Designing a nanobody against FlgN

A binder for this helical site on the flagellar biosynthesis protein FlgN, from Erwiniaceae, faces charged, polar and hydrophobic side chains lying close together. Burying hydrocarbon is generally favourable, but taking water away from a charged group has a cost. All structures and binding outcomes here are computed predictions, and none comes from an experiment.

The target sequence is MMQTLLTTLIKLQDTLNELDAVLAEEIKQLSHAQVNAVALQQLSDIKSSLLATLAWHDEQRKQTEKDLHLQAPYEQQPTLMGHWNRILQSTQKARDMNLQASHLLDIHMKKLQSFSKILNKSAASPGLYTAGGQSENNGKARAYNITI

The starting nanobody is QVQLVESGGGLVQAGGSLRLSCAASGSTSRINSMGWYRQAPGKQRELVAAITFTGTTKYADSVKGRFTISRGNAKNTVYLQMNSLSVEDTAVYYCAAAFTLNLERLYRVSGIDYWGQGTQVTVSS

Backbone model:
């Protein structure tokens, strides 16, 4: 049972390391002047799979904690506490990277929207664009809330 | 399953150049990185270079500036351009493919999911 919790924490960390690599590639692709939509879609699919895997392992952690009557941060279990602290650090890094990726995507979407606005000579509703202007559903939602 | 086929090995004089090719075939949809490893007689297999499907690269320090890994336009093909070869580069070179995008995992052979059969590179003085 204690070995099961340790194994789960290791799997959480491995999944976060893979997510870090995916987020780094996403940021790199979004930092180009022209985005590669095929590459971004592939990265998004991998990211979604990793987030699902992360959620599954996190649920296993919570269940195993209940079985063992233990709670994060595992102050009486130094080995588990060390793994948990690294997981928290990796989770925060992933949140920061995901936010950076979201910001970069927004820059590209604003450029596309600005070009569309120039081509569209709509004067029908002066305030219409402002009312819905920040929320873009025609772009892909690439950012996820990452919480453990 | 995935098959990796290397080509381009051979004998070359010190200071010369070789270009290795590797093609992956089969169920390749999960391959996110490919690379080259080498094993000299009596030594452990070591990373030479790796590349992701997005073009991000990693090189062993011993080959930086002399070797270049690249992707071909063809599906799941990688090349290794080896310049300024020395006798220390003599080894069997293996093509490798991995599911991971994390190139730091590729310093260890345990990070590789598929291996080629290898191609001999011999550098004479």

Numbering runs sequentially along each chain, without an antibody scheme. The nanobody initially meets the target through its CDR2 loop (Phe53, Thr54, Thr56) and its CDR3 loop (Thr100, Asn102, Arg105). Every change is made in the current lead, the best nanobody so far, and is carried forward only where stated.

What does Thr100Ser/Leu101Ile do to complex formation? Thr100 hydrogen-bonds to target Glu18, while Leu101 only grazes the site. Complex formation is predicted to be favoured, and this variant becomes the current lead. Ser100 keeps the bond, and Ile101 rests against target Ala21, Val22 and Glu25. Isoleucine's shape may fit this helix better, though either change could contribute.

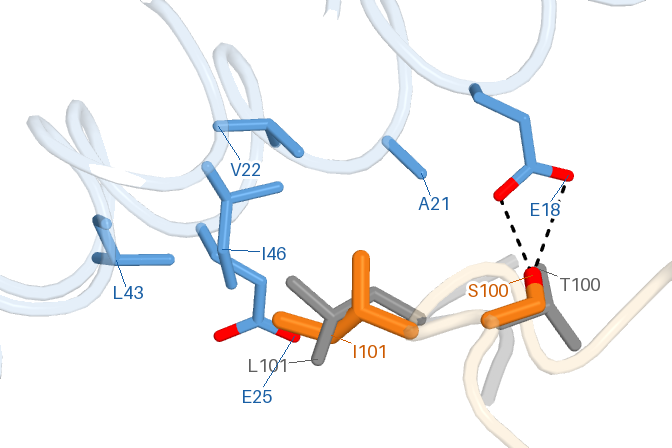
Thr100Ser/Leu101Ile, with old side chains gray, new ones orange, and target Glu18, Ala21, Val22, Glu25, Leu43 and Ile46 blue. Dashes in these pictures mark polar contacts in a single prediction; only those that persist from model to model count as bonds in the text.

Does Phe53Tyr/Ser100Gly make the association less stable? Phe53 sits against target Ala39, Gln42, Leu43 and Ile46, and Ser100 bonds to target Glu18. Yes, the predicted association is far less stable, with no reliable binding arrangement. Tyrosine's hydroxyl may suit this largely hydrophobic patch poorly, although glycine also removes a bonding group.

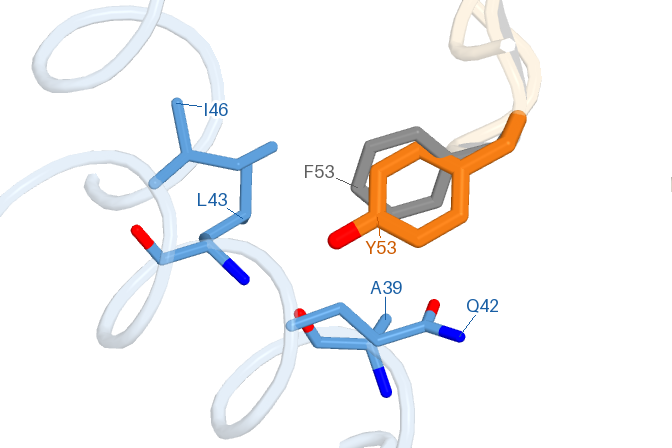
Phe53Tyr overlaid on the earlier pose, beside target Ala39, Gln42, Leu43 and Ile46.

How does predicted affinity respond to Thr56Lys/Asn102Met? Thr56 hydrogen-bonds to target Glu25 and Lys28, and Asn102 lies against target Ala21. Predicted affinity falls sharply. Lys56 finds no lasting partner, Met102 meets target Asn17 and Glu18, and binder Ile101 loses its packing against target Val22 and Glu25. Losing the threonine's bonds may loosen the wider interface.

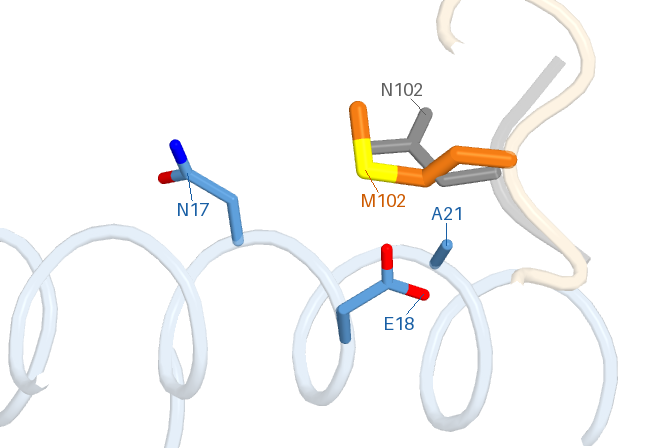
Asn102Met beside target Asn17, Glu18 and Ala21.

Is Thr52Arg/Ile101Val an upgrade? Thr52, in CDR2, brushes target Glu25, while Ile101 covers target Ala21, Val22 and Glu25. No, it is a large predicted downgrade. Arg52 forms a salt bridge with Glu25, but Val101 retains only Val22. The new charge pair may not repay the lost packing and the cost of accommodating arginine.

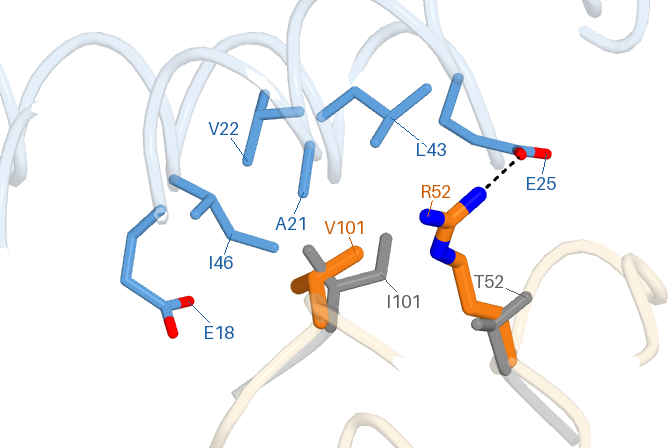
Thr52Arg/Ile101Val with target Ala21, Val22, Glu25 and their neighbours.

Does binding go down after Thr52Ser/Phe53Leu? Thr52 hardly reaches target Glu25, whereas Phe53 covers the target patch from Ala39 to Ile46. Yes, predicted binding drops steeply, and the nanobody cannot be placed with confidence. Leucine is hydrophobic too, but may be a poor substitute for a broad, flat ring.

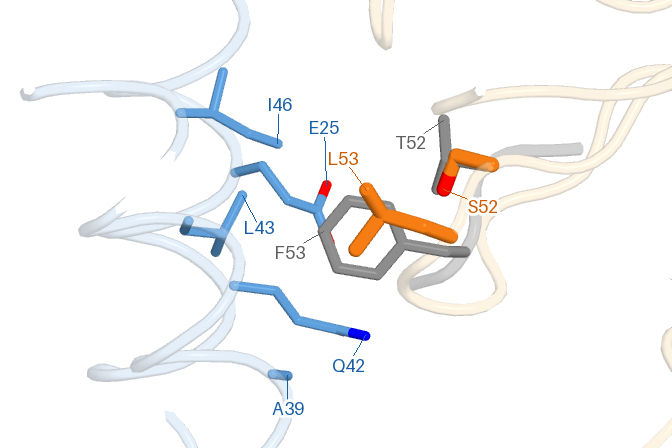
Thr52Ser/Phe53Leu with target Glu25, Ala39, Gln42, Leu43 and Ile46.

How would Phe53Ala/Thr56Ser/Asn102Ser alter engagement? On the target, Phe53 covers the patch around Leu43, Thr56 bonds to Glu25 and Lys28, and Asn102 touches Ala21. Modelled engagement weakens greatly, leaving no dependable pose. Shrinking three contacting side chains at once probably removes too much matching surface.

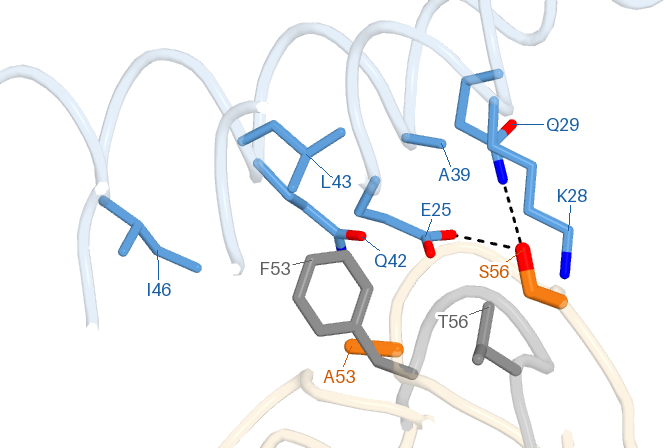
Phe53Ala/Thr56Ser with target Glu25, Lys28, Leu43, Ile46 and their neighbours.

What is expected of complex formation with Phe53Tyr/Thr54Arg? Phe53 lies on the target's hydrophobic patch, while Thr54 bonds to target Glu25 and leans on Gln29. Complex formation is predicted to be strongly disfavoured, and the new contacts are uncertain. Tyrosine is again a suspect, but a long arginine may also crowd the space that threonine fills.

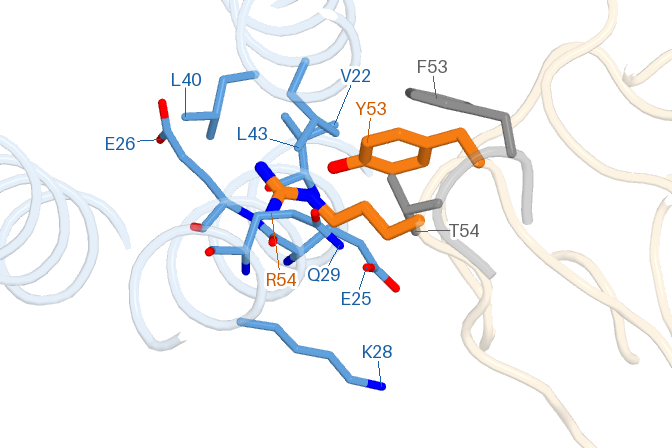
Phe53Tyr/Thr54Arg overlaid on the earlier pose, near target Glu25, Gln29 and Leu43.

Is the association less stable with Ser100Gly/Arg105Asn? Ser100 bonds to target Glu18, which Arg105 only skims in the current lead. No, predicted stability is about the same, and the changes are not kept. Both new residues make only marginal contact. However, binder Ile101 bonds through its backbone to target Glu18, binder Asn102 bonds to the backbone of target Asn17, and binder Asn32 meets target Ile46. These gains may offset the lost serine bond.

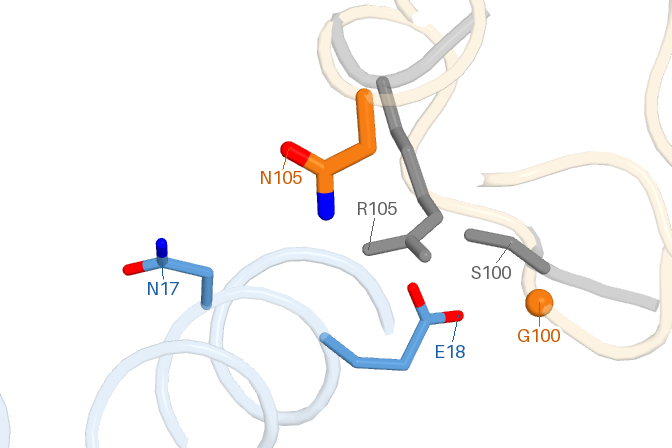
Ser100Gly/Arg105Asn beside target Asn17 and Glu18.

What happens to predicted affinity with Thr56Ile/Asn102Arg/Arg105Gly? On the target, Thr56 bonds to Glu25 and Lys28, Asn102 rests on Ala21, and Arg105 brushes Glu18. Predicted affinity falls a long way, and no clear pose emerges. Isoleucine branches like threonine but lacks its hydroxyl, which may explain part of the loss.

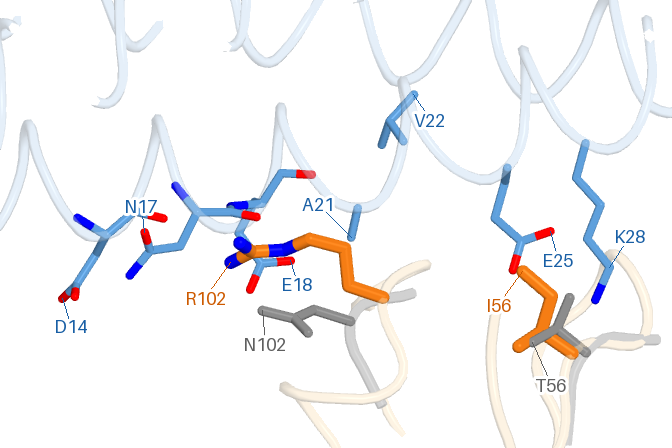
Thr56Ile/Asn102Arg overlaid on the earlier pose, near target Glu18, Ala21, Glu25 and Lys28.

Would Asn32Tyr/Glu104Lys/Tyr107Ser be an upgrade? Asn32, in CDR1, grazes target Ile46, and the two CDR3 residues have no persistent target contact. Yes, it is a predicted upgrade and becomes the current lead. Tyr32 settles against Ile46, and binder Asn102 gains a hydrogen bond to target Glu18. The ring plausibly buries more hydrophobic surface. Lys104 and Ser107 still lack steady contacts, but could help through charge or loop shape.

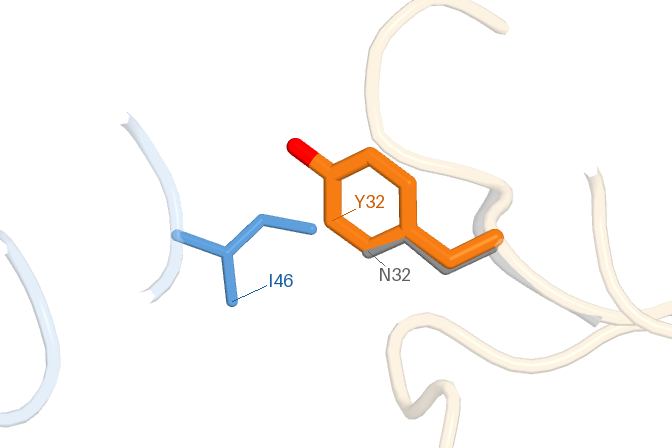
Asn32Tyr beside target Ile46.

Will binding decline with Tyr32Trp/Thr54Arg/Ser100Gln? On the target, Tyr32 touches Ile46, Thr54 engages Glu25 and Gln29, and Ser100 bonds to Glu18. Yes, predicted binding declines severely, with no trustworthy arrangement. All three replacements are larger, so crowding is plausible, but it cannot be traced to one position.

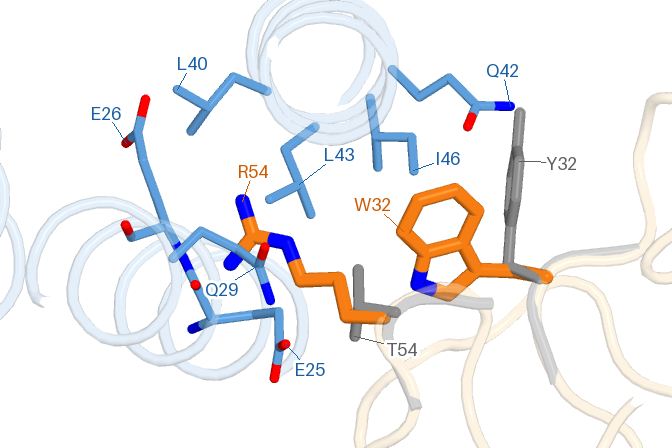
Tyr32Trp/Thr54Arg overlaid on the earlier pose, near target Glu25, Gln29, Leu43 and Ile46.

How does Phe53Tyr/Ile101Val/Arg105Tyr affect engagement? Phe53 and Ile101 cover the target patches around Leu43 and Val22 respectively, and Arg105 skims target Glu18. Computed engagement is much weaker, and the placement is unresolved. Tyr53 and Val101 have each appeared in poor variants already, suggesting that both patches are sensitive to shape.

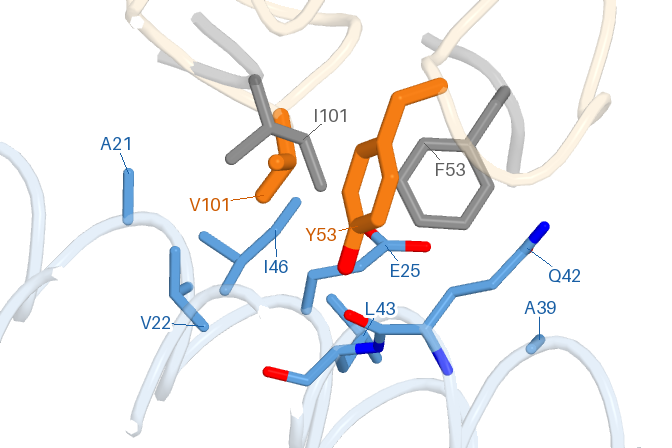
Phe53Tyr/Ile101Val with target Ala21, Val22, Leu43, Ile46 and their neighbours.

How does complex formation fare with Phe53Met/Arg105Lys? Phe53 contacts target Ala39, Gln42, Leu43 and Ile46, while Arg105 scarcely reaches target Glu18. Formation is predicted to be heavily disfavoured. Met53 keeps only Gln42 and Ile46. Lys105 makes a salt bridge with Glu18, but binder Asn102 loses its bond there. A flexible methionine probably covers the patch less well than a ring.

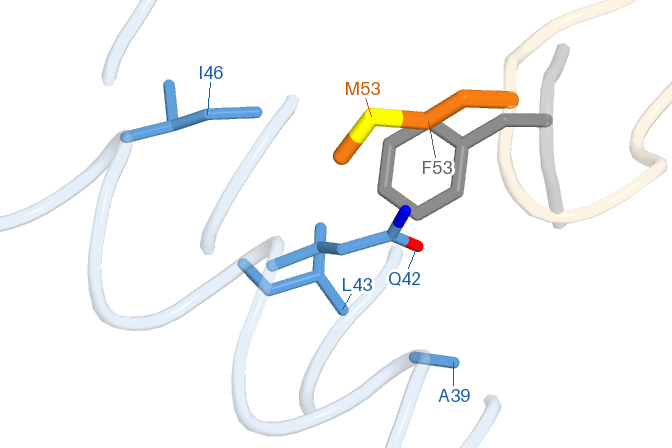
Phe53Met beside target Ala39, Gln42, Leu43 and Ile46.

Does Phe53Lys/Thr56Asp/Ile101Met destabilise the association? Phe53 and Ile101 occupy the two hydrophobic patches, and Thr56 bonds to target Glu25 and Lys28. Yes, the modelled association is far less stable and has no convincing pose. Likely costs include a charge on nonpolar surface and an acid close to Glu25.

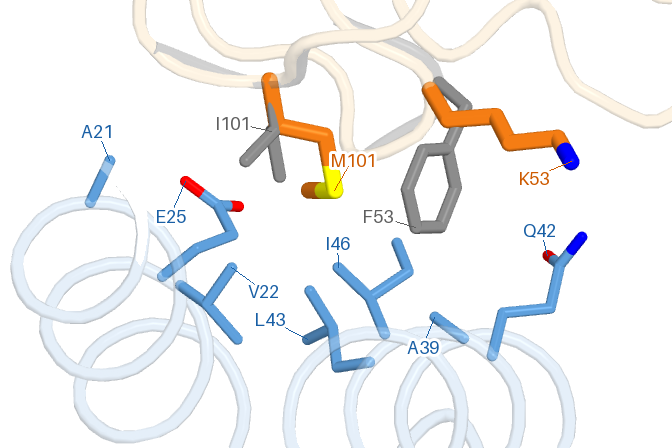
Phe53Lys/Ile101Met overlaid on the earlier pose, near target Ala21, Val22, Leu43 and Ile46.

Where does predicted affinity go with Tyr32Glu/Arg105Glu? Tyr32 rests on target Ile46, and Arg105 lightly touches target Glu18. It falls sharply, leaving the geometry uncertain. Glu32 is probably a poor partner for isoleucine, and Glu105 may be repelled by target Glu18.

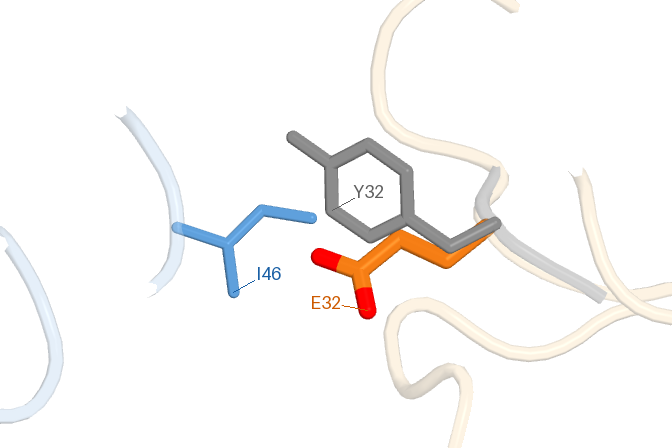
Tyr32Glu overlaid on the earlier pose, beside target Ile46.

Does Tyr32Asn/Ser100Thr/Ile101Leu count as an upgrade? On the target, Tyr32 meets Ile46, Ser100 bonds to Glu18, and Ile101 covers Ala21, Val22 and Glu25. No, restoring these starting residues is a predicted downgrade. Thr100 keeps its bond, but Asn32 and Leu101 make only glancing contact, and binder Asn102 loses its bond to Glu18. Looser packing is a likely cause.

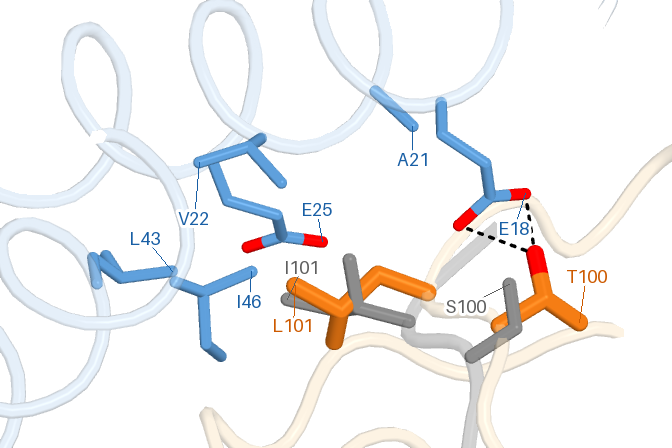
Ser100Thr/Ile101Leu with target Glu18, Ala21, Val22, Glu25 and their neighbours.

Does binding drop after Thr52Ile/Phe99Arg? Neither Thr52 nor Phe99, in CDR3, holds a steady target contact in the current lead. No, predicted binding goes up, and this variant becomes the current lead. Ile52 lies against target Glu25, Arg99 has no lasting contact, and binder Thr56 loses its bond to target Lys28. Ile52 may help by covering the glutamate's hydrocarbon stem. The contacts do not explain any contribution from Arg99.

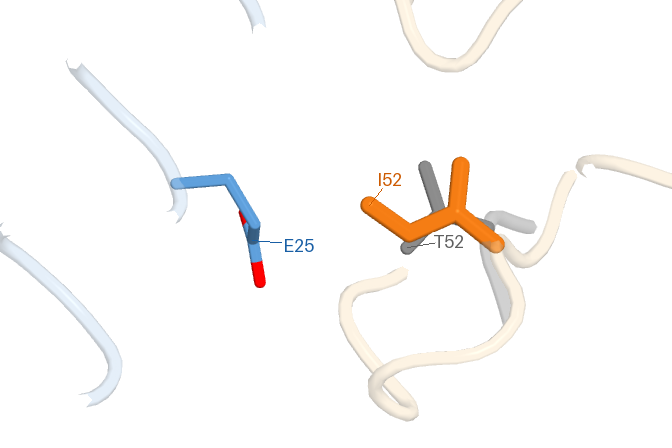
Thr52Ile beside target Glu25.

What would Thr54Glu/Thr56Asp do to engagement? Both threonines hydrogen-bond to target Glu25, and Thr54 also nestles against target Glu25, Gln29 and Leu43. Predicted engagement weakens greatly. Glu54 touches target Ala39 instead, while Asp56 forms a salt bridge with target Lys28 but sits near the negative Glu25. Binder Ile52 and Phe53 lose their packing against target Glu25 and Ile46 respectively. Repulsion and lost contacts probably outweigh the salt bridge.

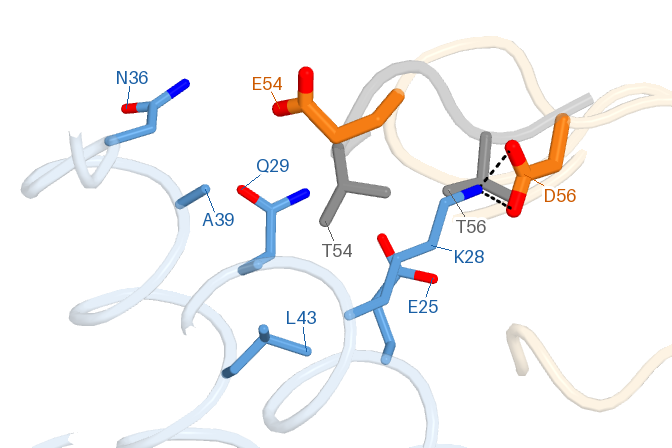
Thr54Glu/Thr56Asp with target Glu25, Lys28, Gln29, Ala39 and Leu43.

The best design overall carries Asn32Tyr/Thr52Ile/Phe99Arg/Thr100Ser/Leu101Ile/Glu104Lys/Tyr107Ser. It is predicted to bind far better than the starting nanobody, through a confidently modelled interface.

Its sequence is QVQLVESGGGLVQAGGSLRLSCAASGSTSRIYSMGWYRQAPGKQRELVAAIIFTGTTKYADSVKGRFTISRGNAKNTVYLQMNSLSVEDTAVYYCAAARSINLKRLSRVSGIDYWGQGTQVTVSS

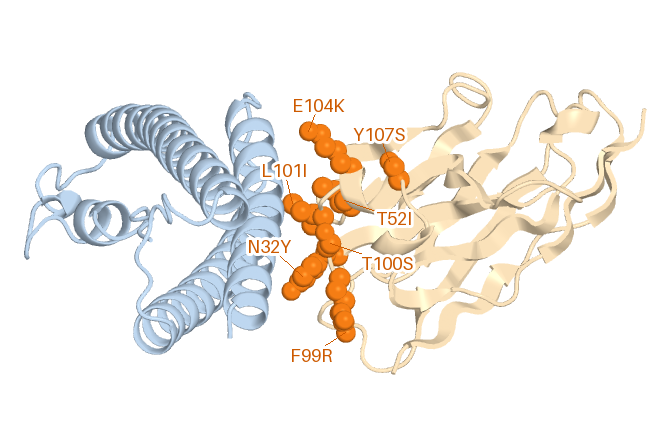
The final complex, with the target pale blue, the binder pale orange, and side chains that differ from the start as orange spheres.

The predictions favour closely fitted hydrophobic side chains on the binder: Phe53 against target Ala39, Gln42, Leu43 and Ile46, Tyr32 against target Ile46, Ile101 against target Ala21, Val22 and Glu25, and Ile52 alongside that same glutamate. Every variant that replaces Phe53 fares far worse, although each carries other changes too.

For the target's acids, the predictions favour small, neutral hydrogen-bond donors: binder Thr54 and Thr56 for Glu25, and binder Ser100 and Asn102 for Glu18. Binder Arg105 adds a salt bridge to Glu18, though it and Ser100 appear replaceable when other contacts compensate. On this evidence, avoid shrinking or charging the binder's hydrophobic contacts, putting long or charged side chains at its positions 54 and 56, placing acids near the target's glutamates, and giving up packing to gain a salt bridge.